Student: The target is a phosphorelay protein from Roseobacteraceae.

Target sequence: MHHKLELPGIERIRARFLEMLEQRQRALAEHALAAWEGTSLQDINDNLTEARRILHQIAGTAGSLGFDDLGTIARDNEVAIDTHLDGPNGKIASCPTEIIFGLDDFLKSSEALIAEQATLESA

Starting binder: DDDDDDDDDDDAEHRAAIERRYRRLSSKLDRGIEAYLAAGGADPALYAEFLKLKDVIKRNIDLLRNR

Computed backbone of the complex, before any changes:
């Protein structure tokens, strides 16, 4: 007798998103640190480009799963990185602290979301 | 068989690399703070940005350490 019910199809998709988010936030932290400590233009900008790619993926999916705040922060960071790379400062071998701070805002939101969902699942 | 041993070595190497990275980042930031103070330390907002960077770097390193 297993009429349990309506399985949470969206909750399975959310759980997979959160599992990927744990990996993505670690990769973002890695790219942020590498960009900030980088000494060549290519190293800095390659890491910012990878961070942008990850943020783009998150921004494209988070809203449809009900994670609108995270998706907005990801999109704002993606735009900030694009603006830097396309502007004159993208030709200078230096990562602006404003990008590092924006990525940190995303990482805080990402950690809070993962922690919130882990608490709900342990009920 | 051999792959399991490689996984353990990879974890230890990964952690060692994270600690070396944290030391480099901390040194870079300390030198920036020292240069700022040597130049007179006239901009309290800039000093606050340095302190915020220290916190950010620590948070980013902690993410790498945890997984």
């Amino acid at each position: 007798m297993h009429h349990k019910l309506e399985l949470p199809g969206i909750e399975r998709i959310r759980a997979r998103f959160l599992e990927m988010l744990e990996q993505r936030q670690r990769a973002l932290a890695e790219h942020a640190l590498a960009a900030w400590e980088g000494t060549s233009l290519q190293d800095i900008n390659d890491n910012l480009t990878e961070a942008r790619r990850i943020l783009h993926q998150i921004a494209g999916t988070a809203g449809s799963l009900g994670f609108d705040d995270l998706g907005t922060i990801a999109r704002d960071n993606e735009v900030a990185i694009d603006t830097h790379l396309d502007g004159p400062n993208g030709k200078i071998a230096s990562c602006p602290t404003e990008i590092i701070f924006g990525l940190d805002d995303f990482l805080k939101s990402s950690e809070a979301l993962i922690a919130e969902q882990a608490t709900l699942e342990s009920a | 068989d051999d792959d399991d041993d490689d996984d353990d070595d990879d974890d230890a190497e990964h952690r060692a690399a994270i600690e070396r990275r944290y030391r480099r980042l901390s040194s870079k930031l300390d030198r920036g703070i020292e240069a700022y103070l040597a130049a007179g330390g006239a901009d309290p907002a800039l000093y606050a940005e340095f302190l915020k960077l220290k916190d950010v770097i620590k948070r980013n390193i902690d993410l790498l350490r945890n997984r």

Tutor: All structures and binding changes here are computed predictions for each variant, not measurements.

Student: What does the first trial, V56T in the binder, do?

Tutor: It is predicted to weaken binding greatly. Val56, on the binder's second helix, rests against the target's Phe101 and Asp104, and the variant has no reliable placement. Threonine is about the same size, so the likely problem is a hydroxyl where a methyl used to pack.

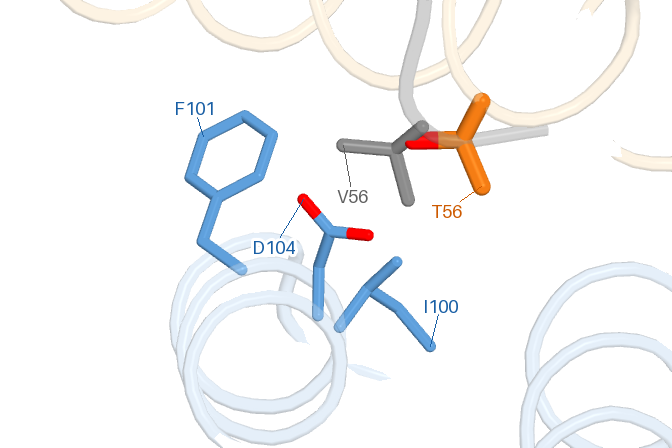
V56T is overlaid on the earlier pose, with the old side chain gray, the new one orange, and target Ile100, Phe101 and Asp104 blue. Dashes in these pictures mark polar contacts in a single prediction; some don't hold up in repeat predictions, and the text doesn't count them.

Student: And R21W, on the first helix?

Tutor: Predicted binding falls sharply. Arg21 forms salt bridges with target Glu30 and Glu37 and a hydrogen bond to the Glu30 backbone. Tryptophan cannot pair with those charges, which may be why no convincing complex emerges.

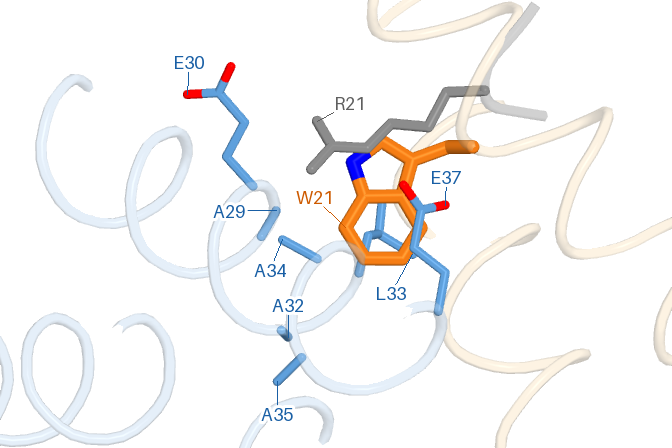
R21W is overlaid on the earlier pose near target Glu30, Leu33 and Glu37.

Student: What about I57S?

Tutor: It is expected to weaken binding severely. Ile57, on the second helix, lies against target Trp36. Small, polar serine probably covers that ring poorly, and the binder's position becomes uncertain.

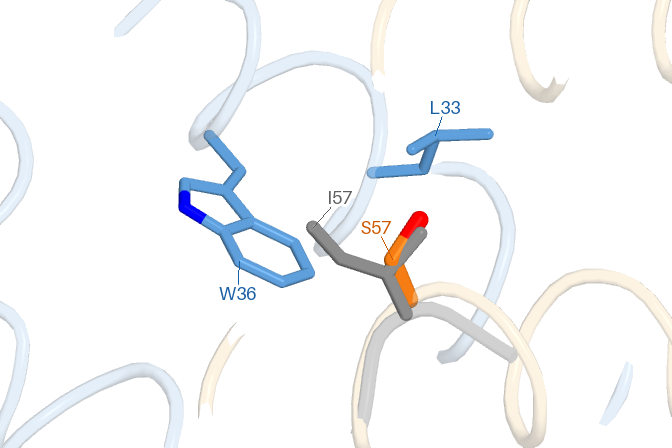
I57S is shown beside target Leu33 and Trp36.

Student: How does D3S/K52R fare?

Tutor: The pair is predicted to strengthen binding, so it becomes the reference, the design that further mutations build on. Binder position 3, in a loop, makes no lasting contact before or after. On the second helix, Arg52 keeps lysine's packing against target Phe101 and adds a salt bridge to Asp105, though it also nears the positive Lys108. Binder Leu29 eases away from target Trp36. The new bridge plausibly explains the gain, but neither mutation is tried alone.

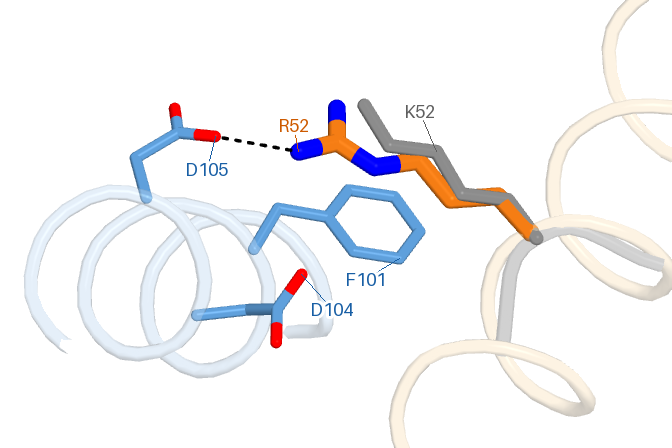
K52R is shown with target Phe101, Asp104 and Asp105.

Student: What happens with K28N/N60S/L64W?

Tutor: Modelled binding is much weaker, with no dependable pose. In the reference, Lys28 packs against target Trp36 and hydrogen bonds to its backbone, Asn60 meets target Ala29 and Leu33, and Leu64 touches target Glu30. Shortening the first two or enlarging the third could each be responsible.

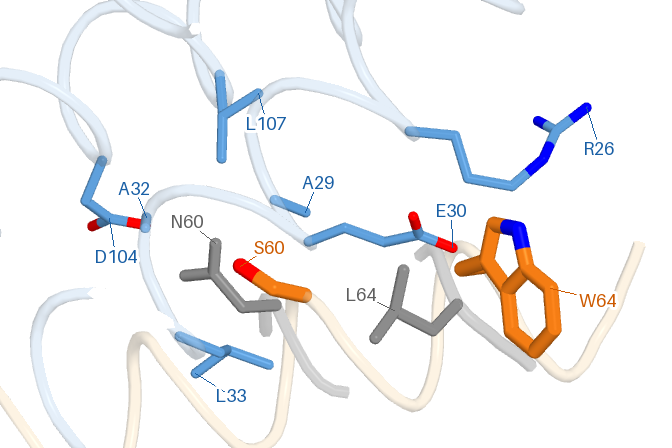
L64W and N60S are overlaid on the earlier pose near target Ala29, Glu30 and Leu33.

Student: And L63H?

Tutor: That is predicted to weaken binding greatly. Leu63, late in the second helix, nestles among target Gln25, Ala29, Leu107 and Glu111. Histidine's flat, polar ring may suit this partly hydrophobic niche badly, and the variant cannot be placed with confidence.

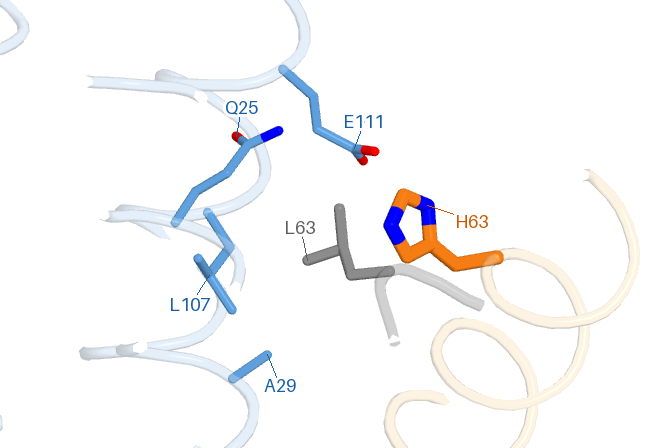
L63H is overlaid on the earlier pose among target Gln25, Ala29, Leu107 and Glu111.

Student: What does R52E do?

Tutor: It weakens predicted binding, though less drastically. Glu52 still leans on target Phe101, but the bridge to Asp105 is gone. Of lysine, arginine and glutamate here, only arginine makes that bridge, which supports the idea that it matters.

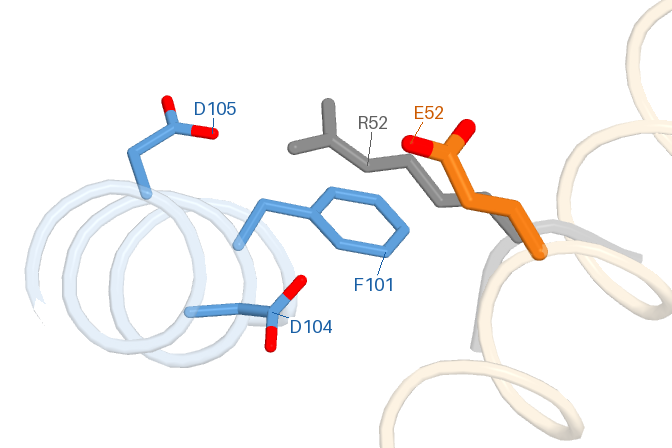
R52E is shown with target Phe101, Asp104 and Asp105.

Student: How about R21E?

Tutor: A large loss of binding is predicted, and the pose is unresolved. In the reference, Arg21 pairs with target Glu37. Glutamate would turn that attraction into repulsion.

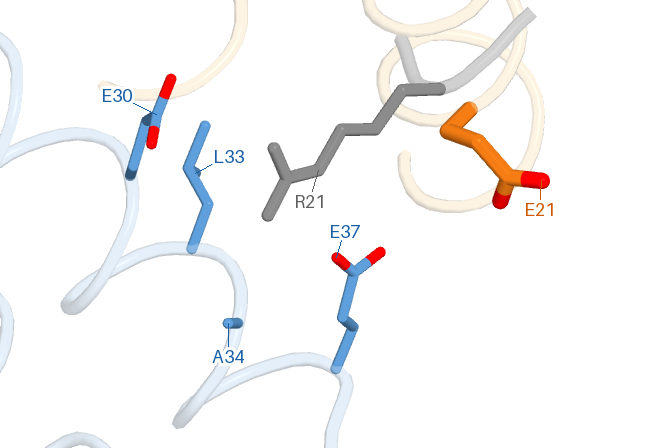
R21E is overlaid on the earlier pose beside target Glu30 and Glu37.

Student: And a neutral residue there, R21N?

Tutor: This too is expected to weaken binding greatly, again without a trustworthy pose. Aromatic, acidic and small polar replacements all give up the bridge to target Glu37, suggesting that this position needs arginine's positive charge, and perhaps its reach.

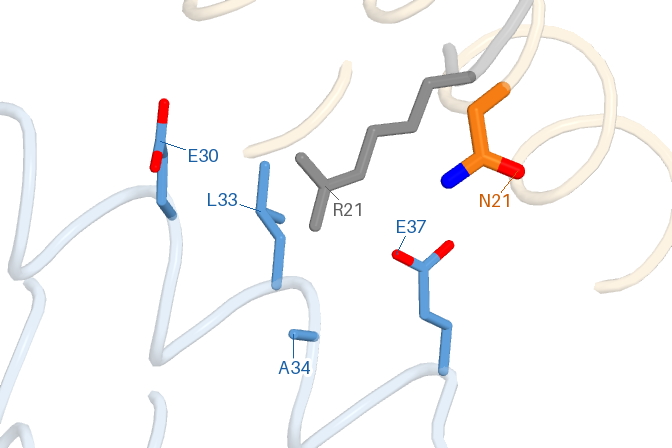
R21N is overlaid on the earlier pose near target Glu30, Leu33 and Glu37.

Student: What comes of K28E/I57V/R59L?

Tutor: Computed binding drops steeply. Binder Lys28 and Ile57 both contact target Trp36, while Arg59 bridges to target Asp104 and lies along Lys108. The variant has no clear placement. Poorer cover of the tryptophan or loss of the bridge could contribute, but their effects cannot be separated.

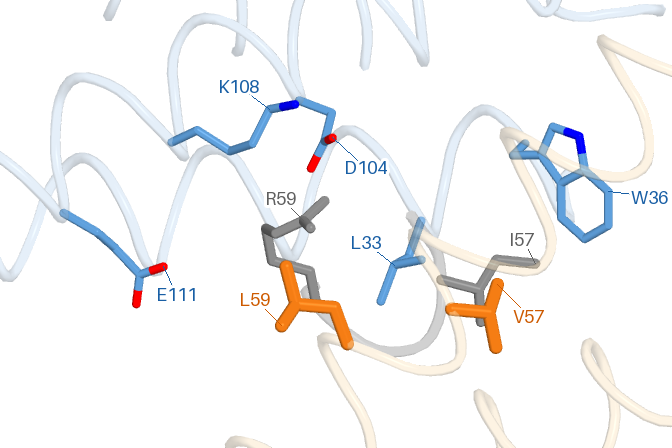
R59L and I57V are overlaid on the earlier pose with target Trp36, Asp104 and Lys108.

Student: What about L64K?

Tutor: It is predicted to weaken binding by a wide margin. Leu64, near the end of the second helix, rests on target Glu30. Lysine might seem a natural partner for glutamate, yet no reliable complex forms. Perhaps the useful contact is with glutamate's nonpolar stem.

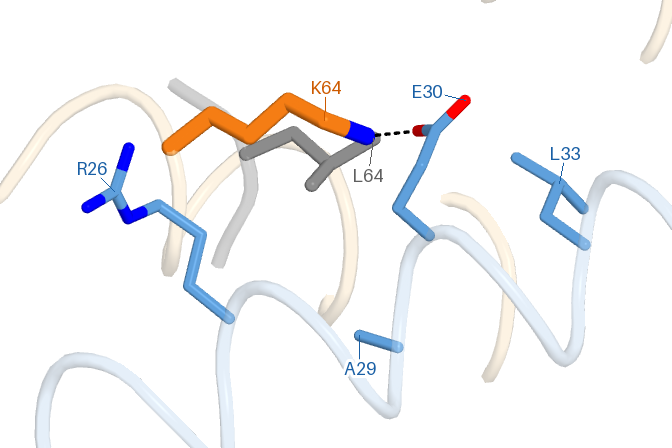
L64K is shown with target Arg26, Ala29, Glu30 and Leu33.

Student: And E49K/L64K together?

Tutor: Predicted binding is again far below the reference, with the pose uncertain. Binder Glu49, on the second helix, ordinarily touches target Phe101. Since L64K is so damaging alone, this shows only that E49K does not rescue it.

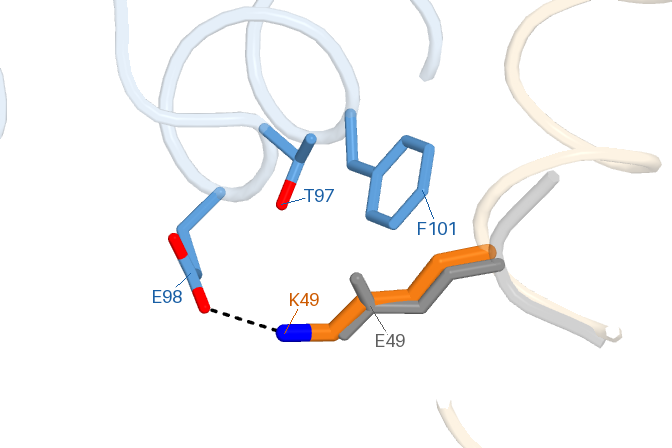
E49K is shown near target Thr97, Glu98 and Phe101.

Student: How does L25W/R59N turn out?

Tutor: The pair greatly weakens modelled binding. Leu25, on the first helix, fits against target Leu33, Trp36 and Glu37, where tryptophan may be too bulky. Asn59 would also forfeit the salt bridge to target Asp104. No credible pose remains, and either mutation could be the cause.

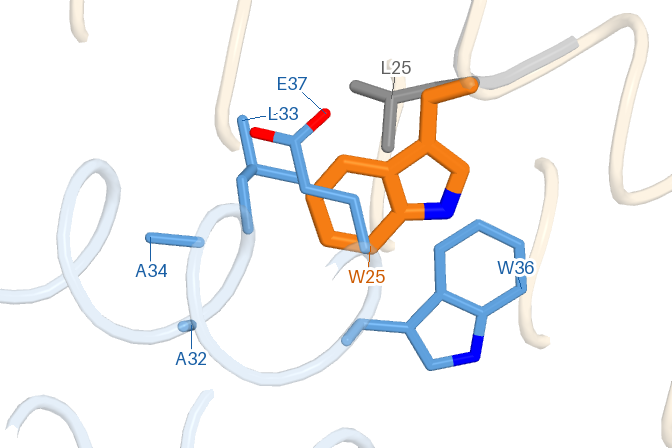
L25W is overlaid on the earlier pose against target Leu33, Trp36 and Glu37.

Student: What about L29W/L63T?

Tutor: Binding is expected to be far weaker, with no settled arrangement. Leu29, on the first helix, only grazes target Trp36, while Leu63 occupies the niche by target Ala29 and Leu107. Threonine's polarity may hurt there, as histidine's seems to, although crowding from the new tryptophan is also possible.

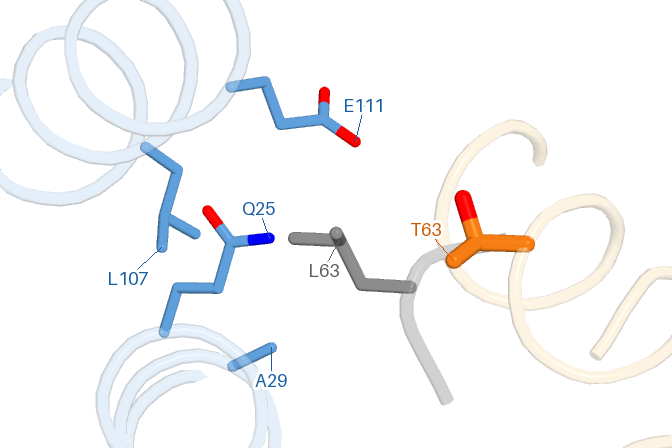
L63T is overlaid on the earlier pose among target Gln25, Ala29, Leu107 and Glu111.

Student: And R59W alone?

Tutor: It is predicted to weaken binding. Trp59, on the second helix, packs against target Lys108 and Glu111 but loses arginine's bridge to Asp104. Binder positions 52 and 59 no longer put positive charge close to target Lys108, yet that relief apparently does not repay the lost bridge.

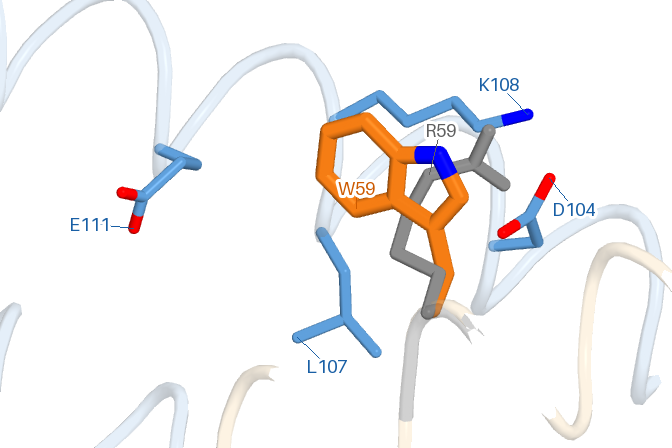
R59W is shown with target Asp104, Lys108 and Glu111.

Student: What does D62R do?

Tutor: It strengthens predicted binding and joins the reference. Asp62, on the second helix, has no consistent contact, whereas Arg62 reaches target Glu111 to form a salt bridge. A longer side chain of opposite charge seems to extend the interface at its edge.

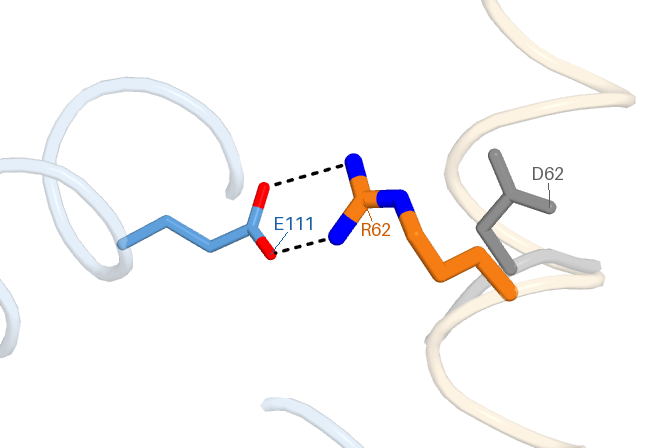
D62R is shown beside target Glu111.

Student: How about R24K/L25K/L53F?

Tutor: These are predicted to weaken binding greatly. Lys24 loses arginine's bridge to target Glu37, and Lys25 keeps leucine's neighbours but brings a charge beside target Leu33 and Trp36. Phe53 retains target Trp36, Thr97 and Phe101 and adds Ile100. Elsewhere, binder Ile18 and Tyr22 gain contacts, while Asn60 and Ile61 leave target Leu33 and Arg21 loses a bridge to target Glu30. The interface seems to shift, and no single mutation can be blamed.

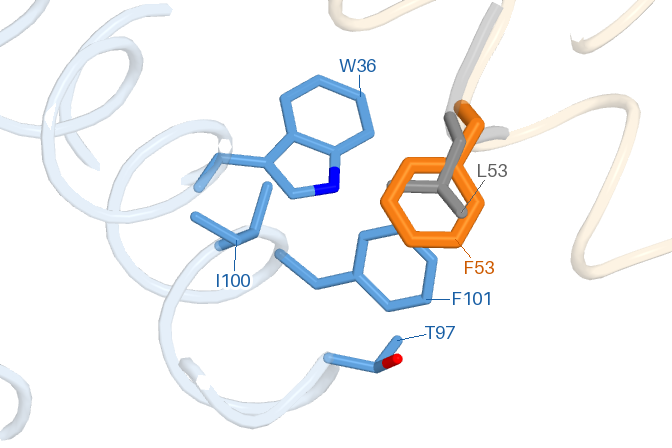
L53F is shown with target Trp36, Thr97, Ile100 and Phe101.

Student: And N60L?

Tutor: Stronger binding is predicted, so this mutation is kept. On the second helix, Leu60 touches target Ala29 and Leu33 just as asparagine does. Those neighbours are nonpolar, so leucine probably avoids the cost of burying an amide. The gain comes even though binder Leu25 loses contact with target Leu33, and Arg52 gives up a hydrogen bond to the target's Phe101 backbone while moving clear of Lys108.

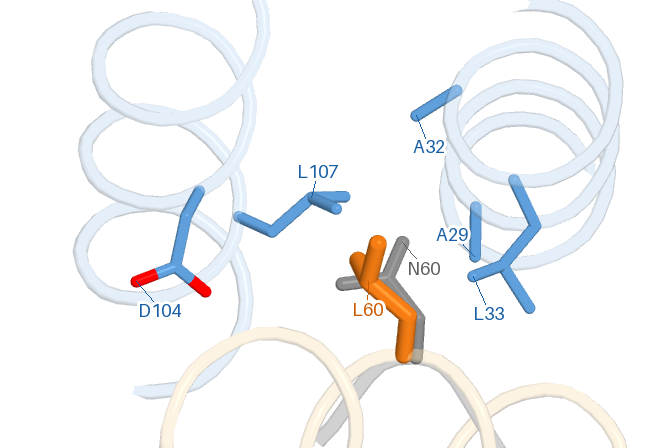
N60L is shown near target Ala29, Ala32 and Leu33.

Student: What happens with V56I/I57L/L63I?

Tutor: The set is predicted to strengthen binding and becomes the reference. Ile56 adds target Ile100 to valine's contacts, Leu57 stays on target Trp36, and Ile63 adds target Arg26 while keeping Ala29, Leu107 and Glu111. Binder Leu29 and Leu60 now pack against target Trp36, and Leu60 also reaches target Ala32, though Ile61 leaves target Leu33. These hydrophobic swaps probably improve the fit, but the credit belongs to the group.

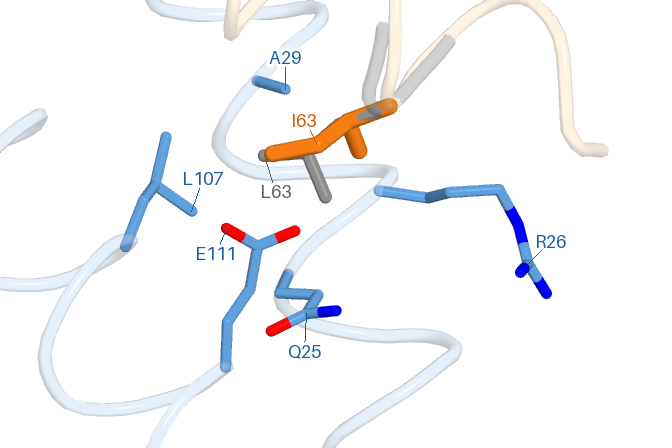
L63I is shown among target Arg26, Ala29, Leu107 and Glu111.

Student: Which design is best overall?

Tutor: This last reference, carrying D3S/K52R/V56I/I57L/N60L/D62R/L63I. Its interface is confidently modelled, and it is predicted to bind far more strongly than the starting design.

Final binder: DDSDDDDDDDDAEHRAAIERRYRRLSSKLDRGIEAYLAAGGADPALYAEFLRLKDILKRLIRILRNR

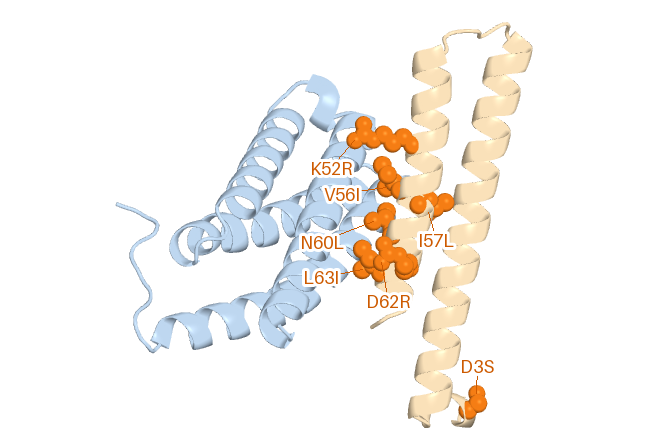
The final complex shows the target in pale blue and the binder in pale orange, with side chains that differ from the start as orange spheres.

Student: So what does this target want from a binder?

Tutor: The predictions favor a hydrophobic centre bordered by arginines. Binder Leu25, Leu29, Leu53, Leu57 and Leu60 gather around target Trp36, and Ile56 covers target Ile100 and Phe101. Further along, binder Ile63 and Leu64 continue the packing over target Ala29 and its neighbours. Leucine and isoleucine suit these positions, and modest changes of shape are worth exploring as long as the side chains stay nonpolar.

Around that centre, the favored binder answers the target's acidic residues: Arg21 pairs with Glu30 and Glu37, Arg52 with Asp105, Arg59 with Asp104, and Arg62 with Glu111.

The predictions argue against polar residues at binder positions 56, 57 and 63, and against giving up arginine at 21, 52 or 59. No variant that introduces tryptophan improves, although several carry other mutations too. Positive charge also needs the proper setting: it is favored at position 62, where it creates a new contact, and disfavored at 64, where it replaces a leucine already packed against the target.